Side-chain substitutions in a minibinder against a universal stress protein

The target was a universal stress protein from Burkholderiales, or possibly one domain of it. The site addressed by the 63-residue minibinder comprised the target's C-terminal strand and the largely nonpolar surfaces on either side. All structures and binding outcomes here were computed by a model, and none was measured in an experiment.

Target sequence: MYKKILVPTDGTPLSEDVFAAAIDLARAIPGCQILGLSVIVPIHFSPFDGMSPATVQEHEKHLDSHAQKYVGMLKAVADTAGVPCEVLVTKSPSPSSEIVRVAKDYGCDLIFMASHGRKGLNRLFLGSETQKVLAQSTVPVLVHK

Starting binder: MKLREEDNKYEAELYANIDEDIGMMLHFSASKDNKEEFIKKIIKGLEKVEEIMEALKKKKKNQ

Modelled complex:
Amino acid sequence: MYKKILVPTDGTPLSEDVFAAAIDLARAIPGCQILGLSVIVPIHFSPFDGMSPATVQEHEKHLDSHAQKYVGMLKAVADTAGVPCEVLVTKSPSPSSEIVRVAKDYGCDLIFMASHGRKGLNRLFLGSETQKVLAQSTVPVLVHK
Amino acid sequence: MKLREEDNKYEAELYANIDEDIGMMLHFSASKDNKEEFIKKIIKGLEKVEEIMEALKKKKKNQ
């Protein structure tokens, strides 16, 4: 029986449908909870980037603000639906590896992600990050179409 | 289901259509020296697919 669903976000605006679907699934599974995850990719600058330290700081604040907003949206919807939910914001140069690590370290037995593709005739098109998660994951990956 | 064989392991990927909005994907691998473990992983994966499908059937009945 599934007990904890990891719901990662890559910061895209498609999250609301995925959140609703993940919460609906968790409600259908007795005792199931959700862990919301947003992974921030650290910004590294070199002399060739042309960016100042102040500009780097501003971009990092925006990334953190967006990550907090996305996990907060999931938490709010889960709270309204009565589904236990915790949220986490982490930093990693590899979102796919971090998603797999968090699933393992936090005892998640299911990952629920967006496809980020369009439906083909009879095939789901997967985004590159979702494909990387699938290749590394030891738990099943649900994909919202 | 995609099955492939590499130098020293078996690998498989399974895709299941759960409903109109949700697909489920699993990846399996095991050493070539442990074919029975590979088969056991696939059987366990199919059981996991059934669990999700049953949970969502109960949700639809309650709607």
């Amino acid at each position: 029986m599934y007990k904890k669903i990891l719901v990662p976000t890559d910061g895209t605006p498609l999250s609301e449908d995925v959140f609703a679907a993940a919460i609906d699934l968790a409600r259908a599974i007795p005792g199931c909870q959700i862990l919301g995850l947003s992974v921030i990719v650290p910004i590294h600058f070199s002399p060739f980037d042309g960016m100042s330290p102040a500009t780097v700081q501003e971009h990092e604040k925006h990334l953190d603000s967006h990550a907090q907003k996305y996990v907060g949206m999931l938490k709010a919807v889960a709270d309204t639906a009565g589904v236990p939910c915790e949220v986490l914001v982490t930093k990693s140069p590899s979102p796919s590896s971090e998603i797999v690590r968090v699933a393992k370290d936090y005892g998640c037995d299911l990952i629920f992600m967006a496809s980020h593709g369009r439906k083909g005739l009879n095939r789901l098109f997967l985004g590159s990050e979702t494909q990387k998660v699938l290749a590394q994951s030891t738990v099943p990956v649900l994909v919202h179409k | 289901m995609k099955l492939r064989e590499e130098d020293n392991k078996y690998e498989a990927e399974l895709y299941a259509n759960i409903d109109e909005d949700i697909g489920m994907m699993l990846h399996f691998s095991a050493s070539k020296d442990n074919k029975e473990e590979f088969i056991k992983k696939i059987i366990k994966g199919l059981e996991k697919v059934e669990e999700i499908m049953e949970a969502l059937k109960k949700k639809k009945k309650n709607q």

In the starting model, the binder's second strand paired with the target's C-terminal strand, with backbone hydrogen bonds from binder D21, G23 and M25 to target K145, V143 and V141, respectively. The binder's helix lay against target Y2, D24, L25 and P140. Each mutant was made from, and compared with, the best design so far, called the reference. All substitutions were in the binder.

1. The first mutant combined L26->E, E51->D and K59->V. Binder L26 had rested on target P140, E51 had grazed target M1 and Y2, and K59 had formed a salt bridge with target D24. Predicted binding was weaker, and the starting design remained the reference. The model could not place the mutant reliably, so its contacts were unknown. Putting a charge beside the nonpolar proline or losing the salt bridge may have been costly, but the effects could not be separated.

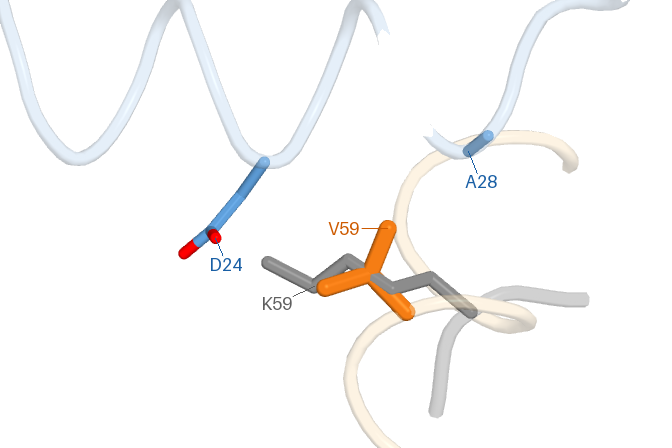
K59->V beside target D24 and A28, with the old side chain gray, the new one orange and target residues blue. In every panel, a dashed line is a polar contact in that particular model; the text goes by what most predictions agree on, which may be fewer bonds.

2. N17->Q, I22->V and G23->L were made together. Binder N17 had hydrogen-bonded to target K145, I22 had contacted target F112 and L142, and G23 had paired with target V143. The set was predicted to be neutral and was not kept. Q17 only brushed the lysine, V22 retained just the phenylalanine, and L23 reached target L124 while preserving the backbone bond. Binder D21 gained target H144, and D19 lost its bond to target K145. Gains and losses may have cancelled.

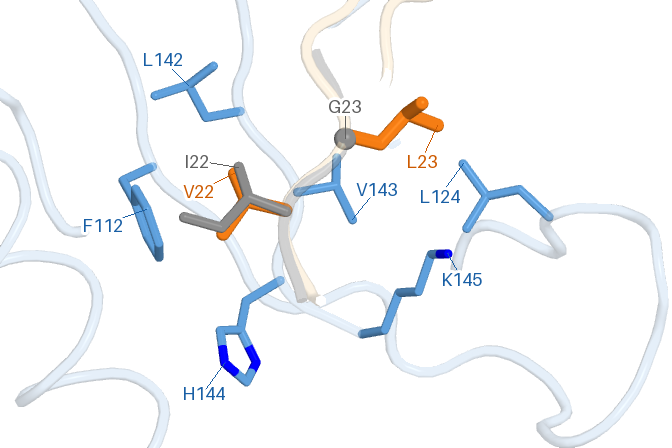
I22->V and G23->L among target F112, L124, L142 and V143.

3. E20->S altered a binder loop residue that had made only glancing contact with target K145. The calculation showed no real preference, and the reference stood. The serine was just as marginal, suggesting that the glutamate's charge had contributed little despite the nearby lysine.

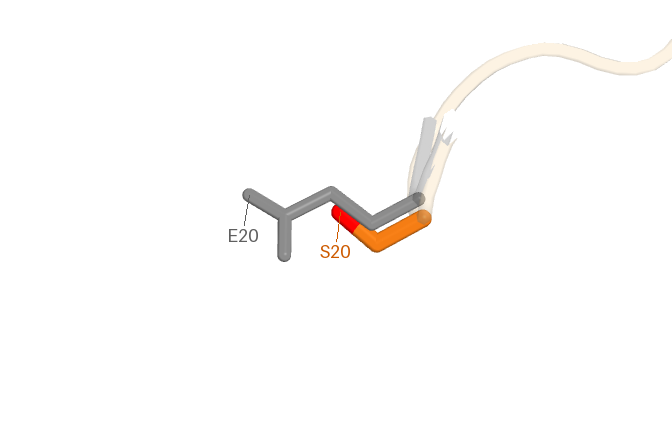
E20->S, with no target residue near enough to be drawn.

4. M25->A shortened a strand residue whose side chain had lain against target L126, L134 and V143. This was predicted to be beneficial, and the mutant became the reference. The alanine kept the contact with target L134 and the backbone bond to target V141. Meanwhile, binder Y15 gained target L126 and L134, and binder H27 gained target A135. The methionine had probably crowded this face of the sheet, so that removing bulk let its neighbors settle closer.

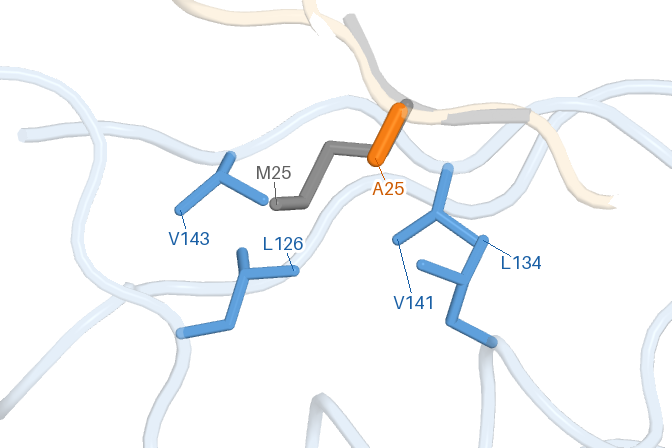
M25->A near target L126, L134, V141 and V143.

5. L56->W enlarged a helix residue that had sat on target L25. The mutant came out ahead in the prediction and was carried forward. The tryptophan stayed on that leucine. Elsewhere, binder I22 gained target H144, A55 met target I29 and Q63 hydrogen-bonded to target D24, although D19 lost its bond to target K145. A broad aromatic ring likely covered this nonpolar patch more fully and adjusted how the helix was seated.

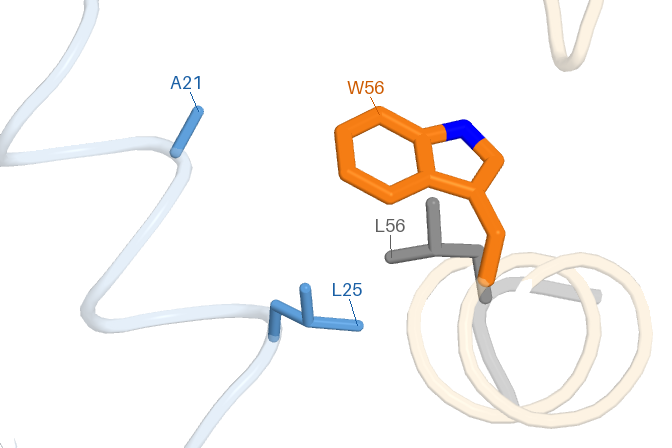
L56->W next to target A21 and L25.

6. H27->S changed a residue of the second strand that had leaned on target L134. The substitution was disfavored by the calculation and dropped. Serine still touched the leucine, but the hydrogen bond between binder N17 and target K145 disappeared. A small polar side chain may have covered the leucine less well than the ring, though the contacts did not fully explain the result.

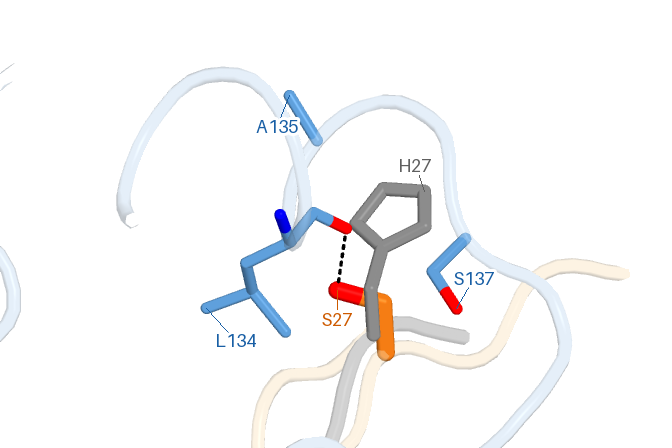
H27->S beside target L134, A135 and S137.

7. W56->F placed a smaller aromatic residue where the tryptophan had contacted target L25. Predicted binding was about the same, and W56 was retained. Phenylalanine held that contact, while binder N17, I22 and Q63 lost their interactions with target K145, L142 and D24, respectively. Either ring seemed adequate here, and those other interactions apparently carried little weight.

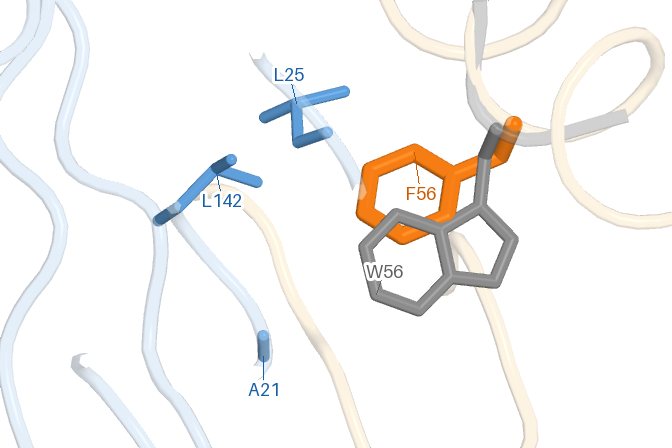
W56->F near target A21, L25 and L142.

8. G23->N was paired with Q63->L. Binder G23 had made the backbone bond to target V143, and the terminal Q63 had hydrogen-bonded to target D24. The pair was neutral in the prediction and left the reference unchanged. However, the binder adopted a different pose, in which neither new residue had a stable contact with the target. The similar outcome therefore did not show that the original strand pairing could accommodate asparagine.

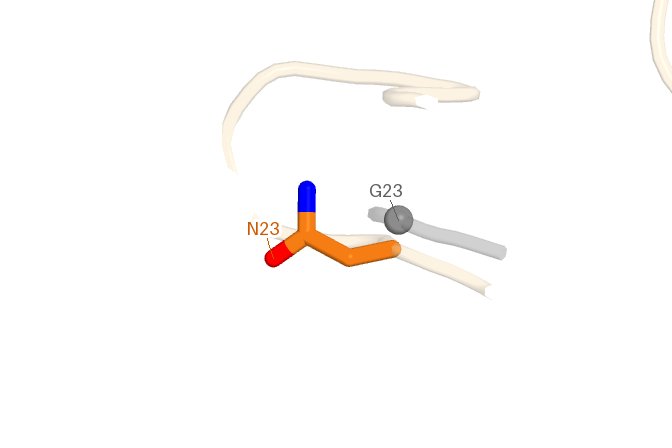
G23->N with the old binder laid onto the new pose and no target residue close enough to show.

9. This mutant carried A16->S, I52->V and K59->Y. Binder A16 had made no lasting target contact, whereas I52 had touched target Y2 and K59 had lain along target D24. The result was a large predicted loss, and the mutant was discarded. No trustworthy pose emerged. Valine may have left a gap under the helix, tyrosine may have fitted poorly, or serine may have unsettled the first strand, but none could be singled out.

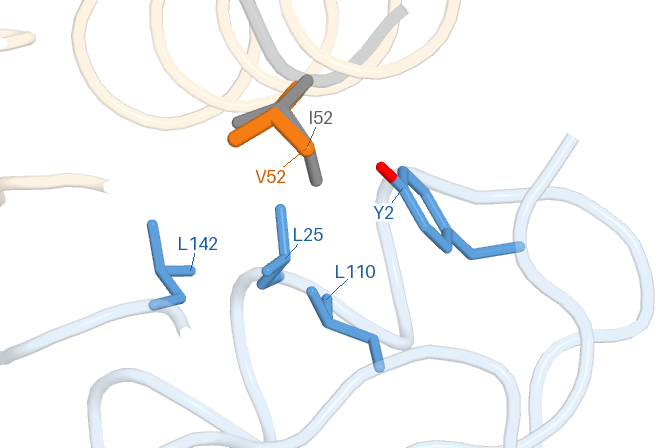
I52->V facing target Y2, L25, L110 and L142.

10. S29->E accompanied A55->I. Binder S29, on the second strand, had no persistent target contact, and A55, on the helix, had touched target I29. Together they gave a predicted gain and formed the new reference. E29 stayed clear of the target, while I55 remained against target I29. Binder E51 gained target Y2, and Q63 lost its bond to target D24. Fuller nonpolar packing by the isoleucine was a plausible cause, although neither substitution was tested alone.

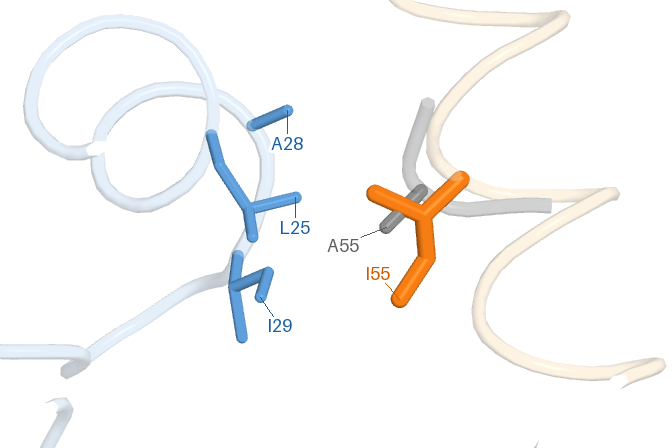
A55->I alongside target L25, A28 and I29.

11. Y15->F removed the hydroxyl from a first-strand residue that, in the current reference, contacted target F125. The mutant came out level in the prediction, so tyrosine stayed. The new ring lay instead against target R123, L126 and L134. The hydroxyl appeared dispensable, and this region seemed to accept an aromatic ring in more than one arrangement.

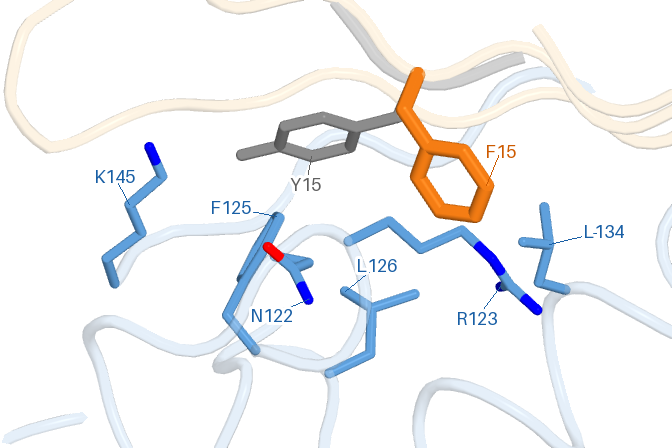
Y15->F near target R123, F125, L126 and L134.

12. I52->M replaced a branched helix residue whose partner at this stage was target Y2. Predicted binding was stronger, and the methionine was adopted. It kept the tyrosine contact and also reached target L25 and L142, while binder K48 lost its packing on target P140 and E51 its packing on target Y2. The longer, flexible side chain probably extended farther into the nonpolar space between the target's helix and sheet.

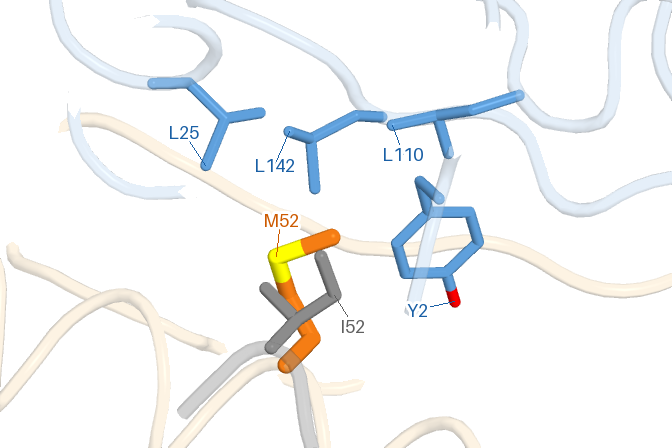
I52->M among target Y2, L25, L110 and L142.

13. E13->D, K48->L and K59->R were introduced together. Binder E13 had contacted target L134, K48 had skimmed target Y2 and P140, and K59 had rested on target D24 and A28. The calculation registered no clear change, and none was kept. The shorter D13 fell out of contact, L48 remained peripheral, and R59 retained only the aspartate. Binder I22 also lost target L142. These lost contacts may have been minor ones.

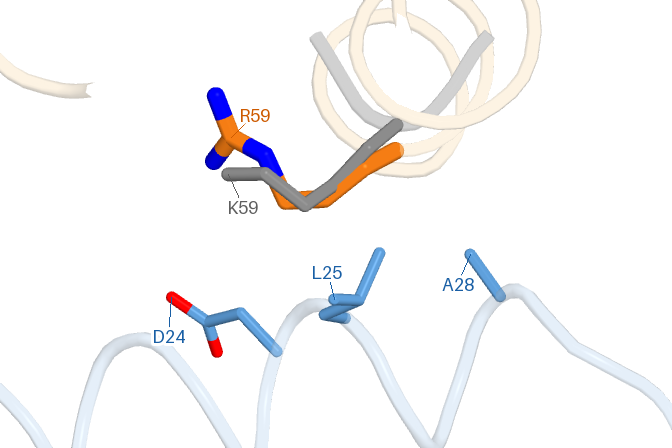
K59->R beside target D24, L25 and A28.

14. L26->I exchanged the strand residue lying on target P140 for its isomer. It was predicted to be neutral, and the reference kept leucine. Isoleucine made the same contact, suggesting that the exposed proline accepted either branching pattern.

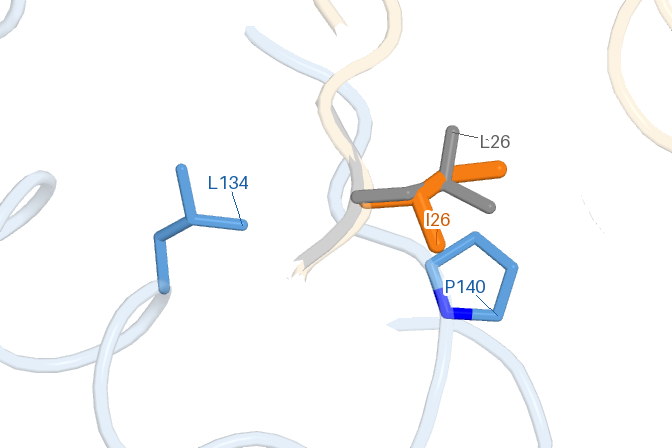
L26->I near target L134 and P140.

15. N34->D added a negative charge to a binder loop that had no regular contact with the target at this position. Predicted binding scarcely moved, and the substitution was set aside. The aspartate also stayed off the interface, which likely explained the lack of effect.

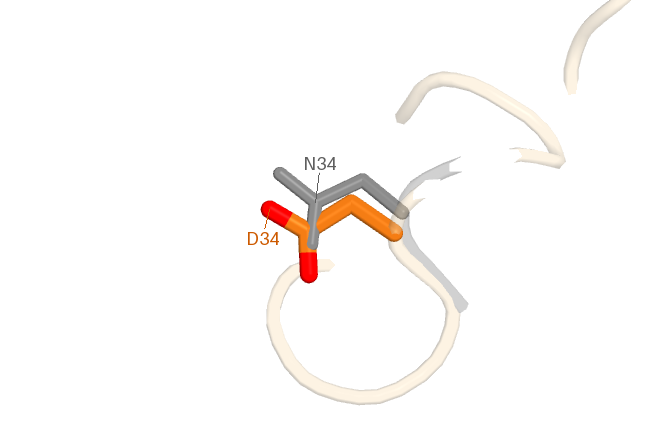
N34->D, with no target residue within drawing range.

16. K2->R, L26->I and K59->I were combined. Binder K2 had been off the interface, L26 had covered target P140, and K59 had contacted target D24 and A28. The mutant was favored by the calculation and became the reference. R2 made no stable contact, I26 stayed on the proline, and I59 added target L25 to the lysine's partners. Binder W56 gained target A21 and Q63 regained its bond to target D24, while E51 lost a hydrogen bond to the backbone of target M1. Since L26->I had been neutral alone, better nonpolar packing at position 59 was the likeliest explanation, though that substitution was never isolated.

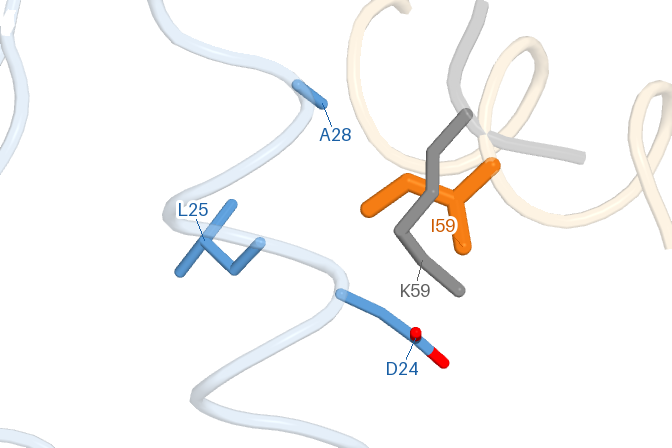
K59->I against target D24, L25 and A28.

That mutant was the best design overall. It carried K2->R, M25->A, L26->I, S29->E, I52->M, A55->I, L56->W and K59->I. Its modelled interface was confident, and its predicted binding was far stronger than that of the starting design.

Final binder: MRLREEDNKYEAELYANIDEDIGMAIHFEASKDNKEEFIKKIIKGLEKVEEMMEIWKKIKKNQ

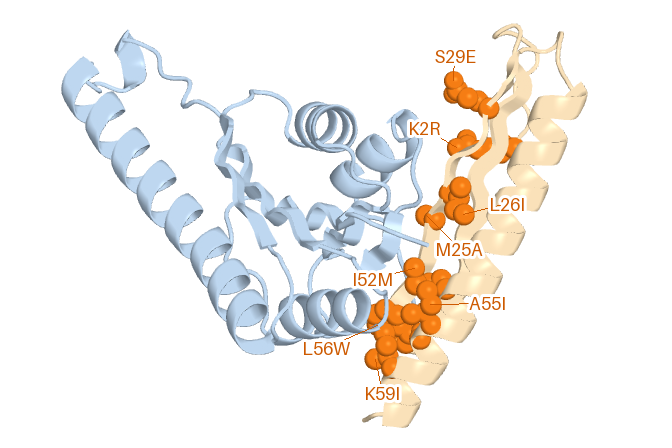
The whole final complex, with the target pale blue, the binder pale orange and side chains that differ from the start as orange spheres.

The predictions favored a binder that paired with the target's C-terminal strand through the backbone of positions 21, 23 and 25, with nonpolar side chains at 22, 24 and 26 covering target F112, L142 and P140. On the face toward target L126 and L134, they preferred alanine to methionine at binder position 25 and histidine to serine at 27, and accepted tyrosine or phenylalanine at 15.

Along the binder's helix, the predictions favored a continuous nonpolar surface over target Y2, A21, L25, A28 and I29. That meant a long, flexible methionine at 52, an aromatic residue at 56 and, less certainly, isoleucines at 55 and 59. The starting salt bridge to target D24 was not required, and the substitutions at binder loop positions 20 and 34 made little difference. The calculations argued against methionine's bulk at 25 and against serine at 27. Glutamate at 26, aspartate at 51, serine at 16, valine at 52 and valine or tyrosine at 59 also warranted caution, although each appeared only within a combination predicted to be deleterious.